# Designing a minibinder against a stress responsive alpha/beta barrel protein

The target is a stress responsive alpha/beta barrel protein from Lachnospiraceae.

Target sequence: MVKHIVLWKFQEQLDPQQRKEAGEKMREILEPLKEVIPGVISLRIETDSLDGSNRDVMLFGEYESEEALNNYAVHPAHVEAGKYVRSVTCERACFDYQVREG

Starting binder: SREEVLREIAKLRSMASNAEGALKEALKEGPDSPIALFIAAIMLKKSSSLKRFLEEKYREGEISEEEYEKAREFLNGLMRFYRSFFENQ

Backbone model:
């Protein structure tokens, strides 16, 4: 199992209401991809960051394998969703890791 | 086995088709797009790894010469294309 963590800031020109709407739309567009893209176990968008956070929105994804993550990265449905995400976010950071087995 | 190699090549052919579309979108950010470079790195790594697997199975006699040549041409083509991303063509 592989985990995929992405953090972004919202673009500076977005006011608080626009940020709320952007987070909601990102959730609506990204979370359903687990039903469309094979090998995706879960996708979760988190938008209510605590004051100490230096990012505004997070995607947390779980995939059956590194192959599944790589297929997701290039999948047409994910690419299409990325157009909106790119229009409202900046300063993307990403961390991918393999779950250690017990 | 022969079946494993051919299956992995078929998967890579499908992934290569998707990667082309993803790359076109990523390049709209410019030639230095981190996502475009990530896609190119994935594709180069996968094609290189699968080529080594193909060579091994061919040496073991599990792959016909016709299957080997067809797969090798495909993999070499992918490697040439994606390697060029890091050479600033």
């Amino acid at each position: 199992m592989v985990k995929h963590i992405v953090l972004w800031k919202f673009q500076e020109q977005l006011d608080p209401q626009q940020r709320k709407e952007a987070g909601e739309k990102m959730r609506e567009i990204l979370e359903p991809l687990k039903e469309v893209i094979p090998g995706v176990i879960s996708l979760r968008i988190e938008t209510d960051s605590l004051d100490g956070s230096n990012r505004d929105v997070m995607l947390f994804g779980e995939y059956e394998s590194e192959e599944a993550l790589n297929n997701y990265a290039v999948h047409p449905a994910h690419v299409e969703a990325g157009k909106y995400v790119r229009s409202v976010t900046c300063e993307r950071a990403c961390f991918d890791y393999q779950v250690r087995e017990g | 086995s022969r079946e494993e190699v051919l299956r992995e090549i078929a998967k890579l052919r499908s992934m290569a088709s998707n990667a082309e579309g993803a790359l076109k979108e990523a390049l709209k950010e410019g030639p230095d797009s981190p996502i475009a470079l990530f896609i190119a790195a994935i594709m180069l790594k996968k094609s290189s790894s699968l080529k080594r697997f193909l060579e091994e199975k061919y040496r073991e006699g599990e792959i016909s010469e016709e299957e080997y040549e067809k797969a090798r041409e495909f993999l070499n083509g992918l490697m040439r294309f994606y390697r060029s991303f890091f050479e600033n063509q």

All structures and binding effects described here are computed rather than measured.

## The binder's first helix

With L12H, predicted binding suffers. The binder's Leu12 has no lasting contact with the target, yet with histidine there the complex cannot be placed reliably. Leucine may support the binder's own fold, but the contacts offer no explanation. The starting sequence remains the working design.

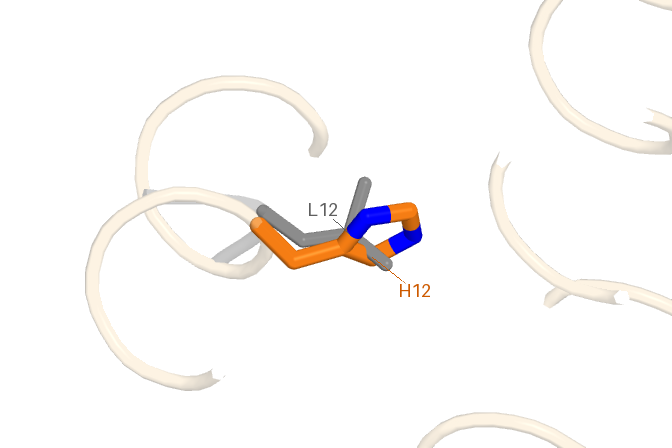
L12H laid onto the earlier pose, with the old side chain gray and the new one orange; target residues, blue in close-ups, are too distant to appear here. Each close-up shows one of several predicted models, with close polar atoms joined by dashes; the discussion ignores those that don't recur across predictions.

What A22G/E25V does to predicted binding is improve it, and this mutant becomes the working design. The binder's Ala22 rests against target Val74, whereas Gly22 only grazes Val74, His75, Pro76 and Val79. Replacing binder Glu25 removes salt bridges to target Lys83 and Arg86, but Val25 sits against Pro76, Val79 and Glu80, with a backbone hydrogen bond to Lys83.

The pose also shifts. Binder Asn18 leaves target Val74 and Pro76 to hydrogen-bond with Asn71, binder Ala19 meets Val74 as Met15 leaves it, and binder Glu29 reaches Lys83. Less bulk and a new nonpolar contact may let the helix settle better, though neither substitution can be credited alone.

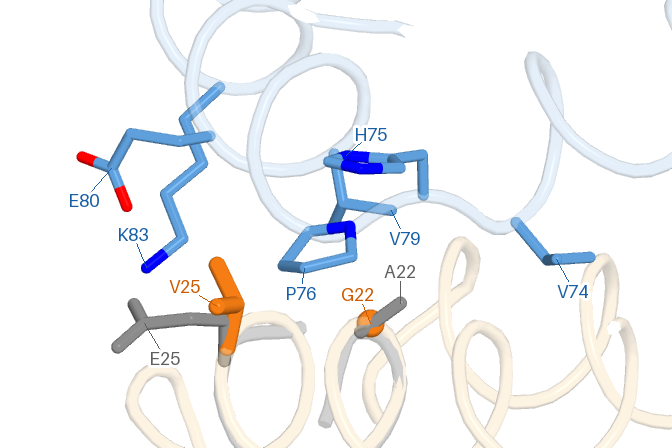
A22G/E25V, with the old binder laid onto the new pose, beside target Val74, His75, Pro76, Val79, Glu80 and Lys83.

Were the binder to take on K28E, the expected result would be better binding. Its Lys28 only brushes target Lys83, another positive residue, while Glu28 forms a salt bridge with it. That attraction apparently outweighs the nearby negative charge of target Glu80. The substitution is kept.

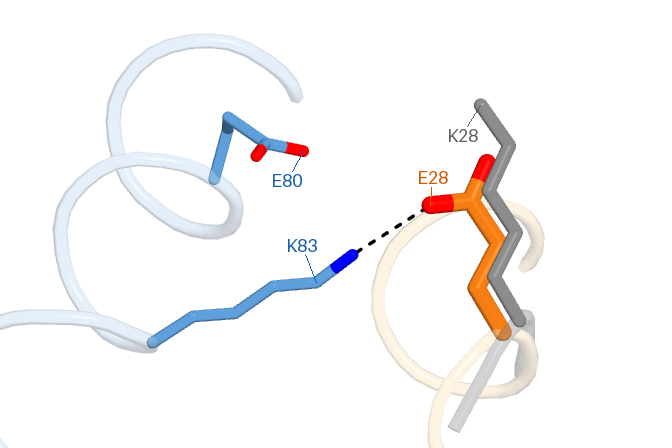
K28E beside target Glu80 and Lys83.

## Where both helices meet the target

Predicted binding after I42K is on par with that of the working design. On the binder's second helix, Ile42 touches target Asn70 and Val74; Lys42 lies against Ala73 instead, and binder Met15 picks up Val74. The exchange seems roughly even, and Ile42 stays.

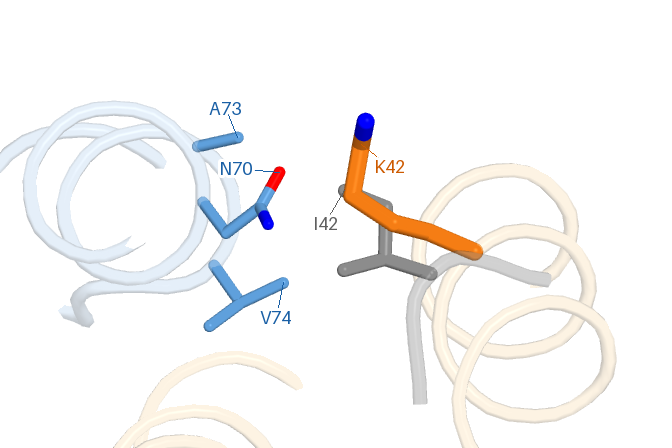
I42K beside target Asn70, Ala73 and Val74.

As for V25S, modelled binding is essentially unaffected. Binder Ser25 keeps the contact with target Val79 and the backbone bond to Lys83, but trades valine's packing against Pro76 and Glu80 for hydrogen bonds to Glu80 and Lys83. Binder Lys46 also reaches target Glu67. Polar bonds plausibly compensate for the lost packing, and Val25 is retained.

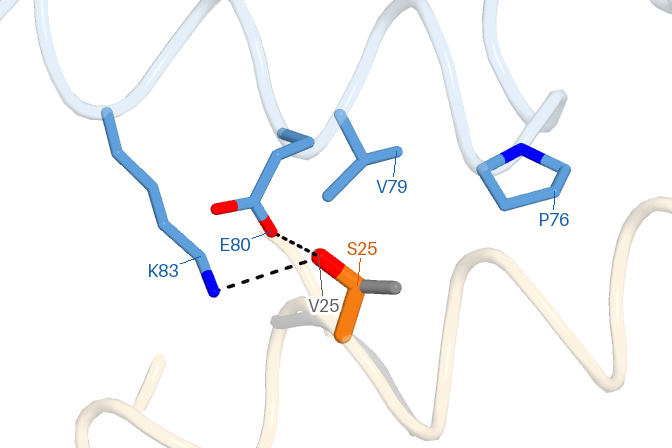
V25S beside target Pro76, Val79, Glu80 and Lys83.

The effect of M15V is to reduce predicted binding. On the binder's first helix, Met15 lies against target Glu67 and Asn70, while the shorter valine only skims Glu67, Asn71 and Val74. A new contact between binder Lys46 and target Asn70 does not make up the difference. Methionine's reach probably matters, and it stays.

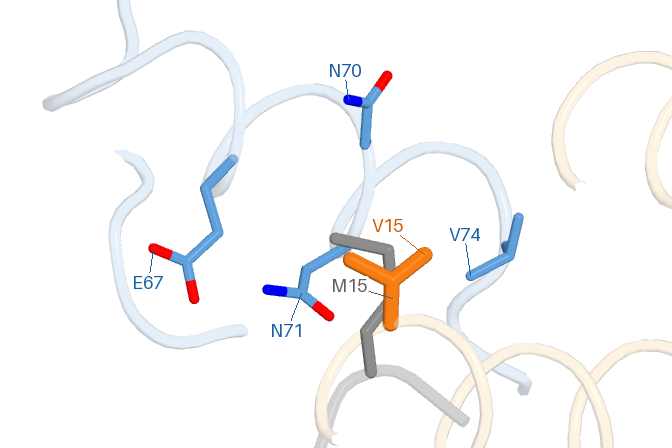
M15V beside target Glu67, Asn70, Asn71 and Val74.

Were the binder to adopt G21Y, the result would be a large predicted loss of binding. Its Gly21 scarcely meets target Pro76, whereas Tyr21 presses against it, and binder Pro34 and Ile35 gain contacts with target Arg86 and Gly82, respectively. These gains do not explain the loss, although the ring may be awkward to accommodate. Gly21 is kept.

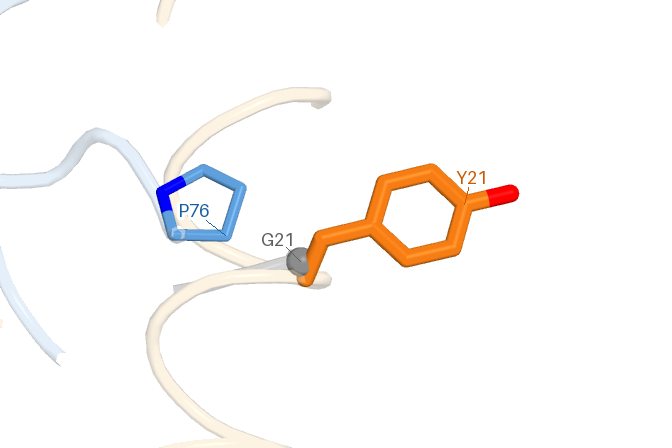
G21Y beside target Pro76.

Computed binding after I35L is better than that of the working design, so leucine is carried forward. On the binder's second helix, Leu35 keeps isoleucine's contacts with target Val79 and Arg86 and adds Lys83. Binder Met15, Pro34 and Ile39 gain target Val74, Arg86 and Val79, respectively, while binder Ile42 loses Asn70. Lysine and arginine have long hydrocarbon stems, and leucine, which branches farther from the backbone than isoleucine, may fit against them better.

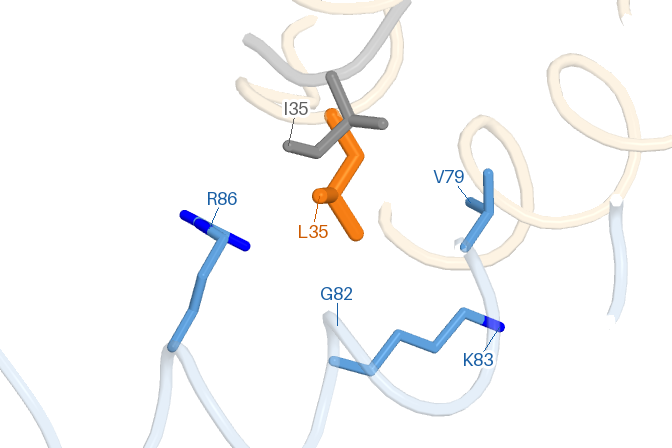
I35L beside target Val79, Gly82, Lys83 and Arg86.

## The rim at target Glu67 and the center of the interface

In the case of E8R, predicted binding is about the same. Neither Glu8 nor Arg8 on the binder holds a steady contact with the target. The neighboring Arg7 gains a salt bridge to target Glu67 without evident benefit, and Glu8 stays.

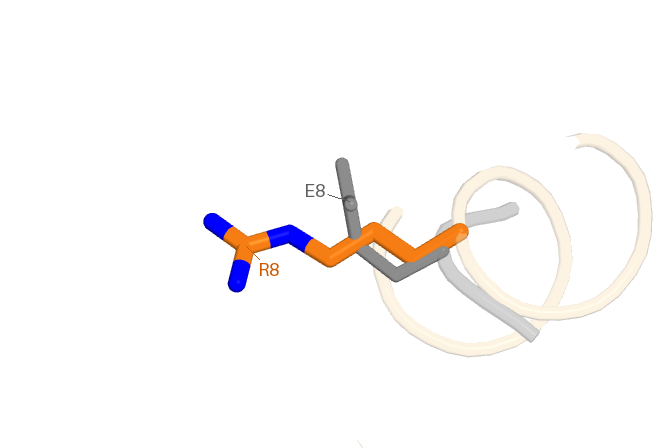
E8R, with no target residue near enough to draw.

What I39W does to predicted binding is reduce it sharply. Binder Ile39 nestles against target Val74 and Val79, but Trp39 makes no lasting contact and the binder takes a different pose. The large indole ring probably cannot fit the space that suits isoleucine, even though both are hydrophobic. The mutant is set aside.

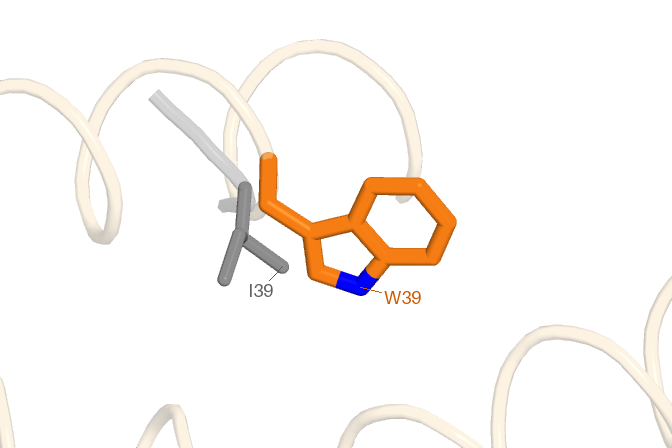
I39W, with the old binder laid onto the new pose and no target residue near enough to draw.

If the binder took on K11S/E28K, a loss of binding would be expected. Binder Ser11 still touches target Glu67, but a hydrogen bond replaces the salt bridge made by Lys11. Returning binder position 28 to lysine removes the salt bridge to target Lys83. That reversal undoes an earlier gain and probably contributes, leaving the effect of K11S alone unknown. Neither is kept.

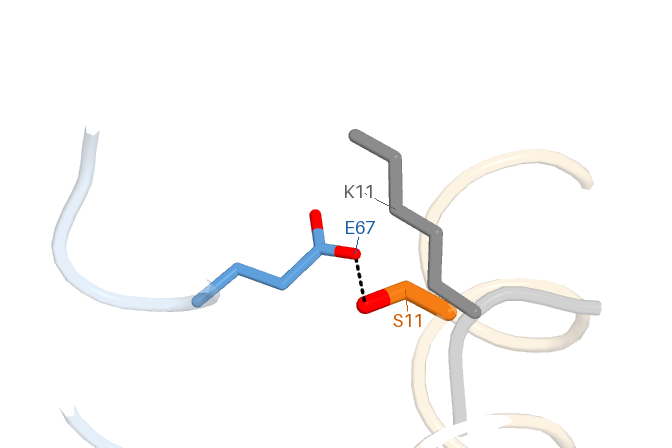
K11S beside target Glu67.

Modelled binding after G22M is worse than that of the working design. Binder Gly22 lies just against target Val74, His75, Pro76 and Val79; with Met22 the pose changes and that position has no steady contact. There is probably too little room for a long side chain, and glycine stays.

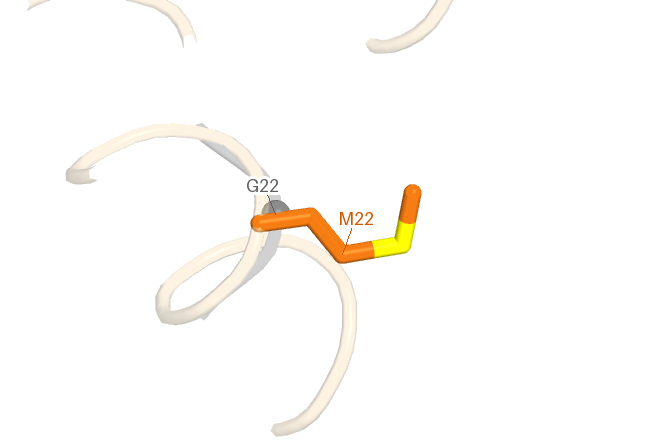
G22M, with the old binder laid onto the new pose and no target residue within drawing range.

## Along the target face from Asn70 to Arg86

With K46S, predicted binding improves, and serine joins the working design. On the binder's second helix, Lys46 hardly engages target Asn70, whereas Ser46 hydrogen-bonds to it. Binder Ile42 regains Asn70, and binder Met15 moves from target Val74 to Glu67. A short side chain with a hydroxyl may suit the asparagine amide better than a long, flexible lysine does.

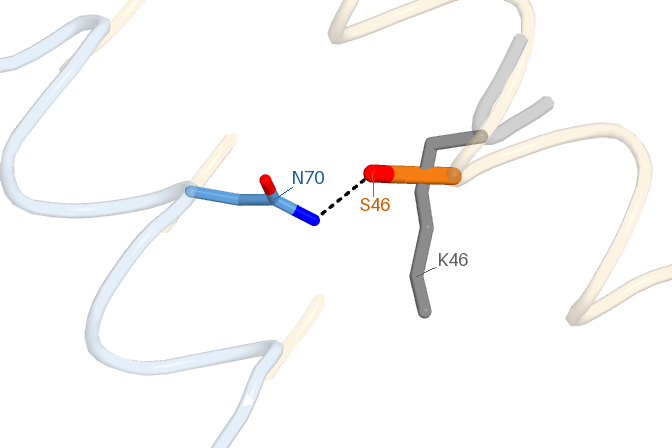
K46S beside target Asn70.

The effect of G22K is a steep drop in predicted binding. The light contacts of binder Gly22 with target Val74, Pro76 and Val79 disappear, and Lys22 finds no stable partner in the altered pose. Crowding is again the likely cause, perhaps worsened by placing a charge against a nonpolar patch. Gly22 remains.

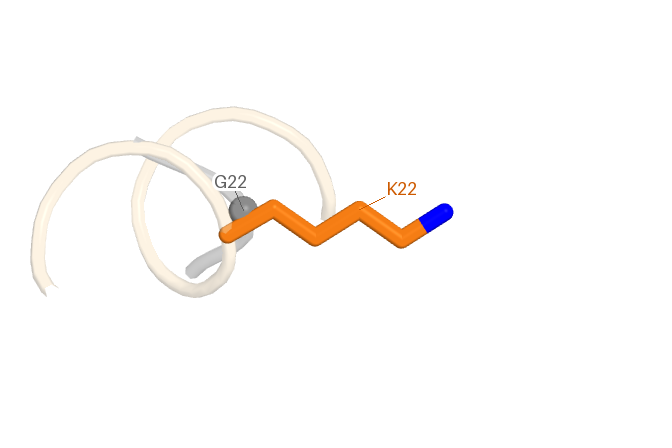
G22K, with the old binder laid onto the new pose and no target residue close enough to show.

Were the binder to take on L35T, little change in binding would be expected. Binder Thr35 hydrogen-bonds to target Arg86 in place of leucine's packing against Val79, Lys83 and Arg86. Binder Met15, Pro34 and Ile39 also lose target Glu67, Arg86 and Val79, respectively. The new bond may compensate, though the contacts do not fully explain the even outcome. Leu35 stays.

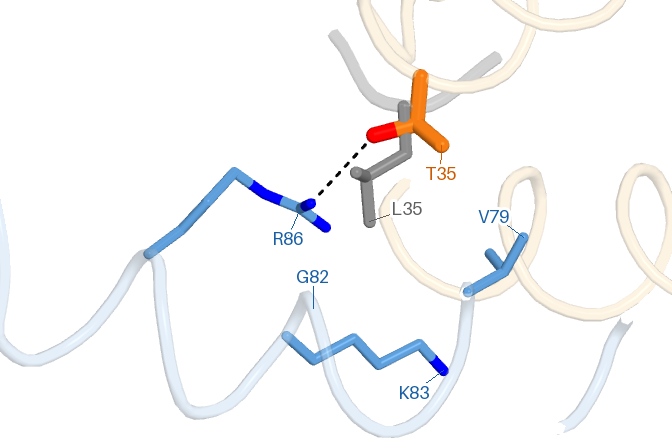
L35T beside target Val79, Gly82, Lys83 and Arg86.

Predicted binding after F38K is comparable to that of the working design. Binder Phe38 rests on target Ala73; Lys38 gives up that contact and sits near the similarly charged target Arg92, while binder Met15 loses target Glu67. That these changes are tolerated suggests position 38 contributes little. The substitution is not adopted.

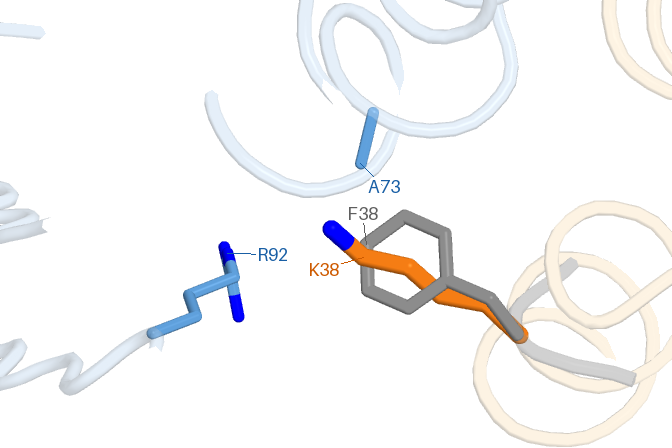
F38K beside target Ala73 and Arg92.

As for G22F, computed binding suffers greatly. Binder Gly22 skirts target Val74, Pro76 and Val79, whereas Phe22 has no steady contact and the pose differs. Because an uncharged ring fares poorly, as methionine and lysine do, size is the likeliest shared cause. Glycine is retained.

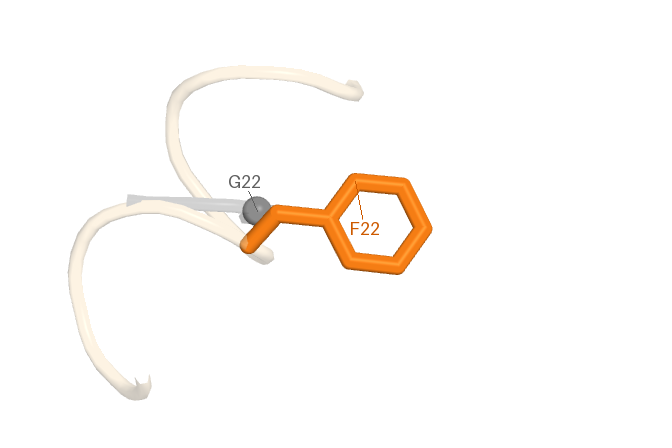
G22F, with the old binder laid onto the new pose and no target residue near enough to appear.

## The interface as a whole

The best design carries A22G/E25V/K28E/I35L/K46S. It is predicted to bind far better than the starting binder, and its interface is modelled with confidence.

Final binder: SREEVLREIAKLRSMASNAEGGLKVALEEGPDSPLALFIAAIMLKSSSSLKRFLEEKYREGEISEEEYEKAREFLNGLMRFYRSFFENQ

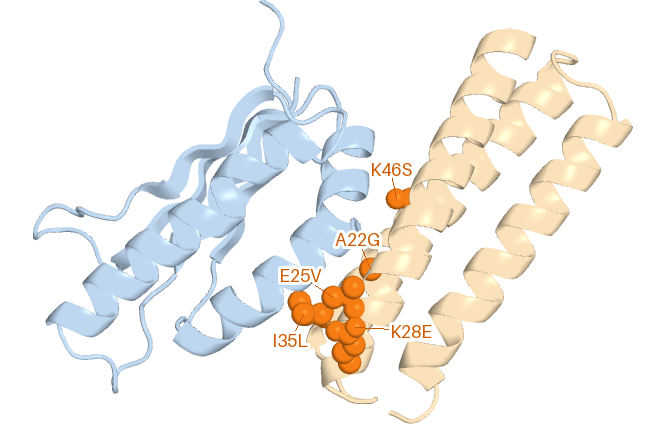
The final complex, with the target pale blue, the binder pale orange and the side chains that differ from the start shown as orange spheres.

The predictions favor a close fit over the target's nonpolar patch of Val74, Pro76 and Val79. On the binder, that means glycine at 21 and 22, with Ala19 alongside, and a medium-sized aliphatic side chain such as isoleucine at 39. Valine at 25 and leucine at 35 extend the packing, although serine and threonine, respectively, do about as well while making hydrogen bonds. Positions 38 and 42 each tolerate lysine.

Around that patch, the predictions favor acidic binder residues facing target Lys83 and Arg86: Glu28, whose benefit is tested alone, and Glu29, whose role is inferred from its contacts. Toward target Glu67 and Asn70, they favor the reach of methionine at binder position 15 and a short hydrogen-bonding serine at 46.

The changes to avoid are bulky side chains at binder positions 21 and 22, tryptophan at 39, lysine at 28, valine at 15 and histidine at 12. The largest predicted losses all come from adding bulk where the binder meets the nonpolar patch.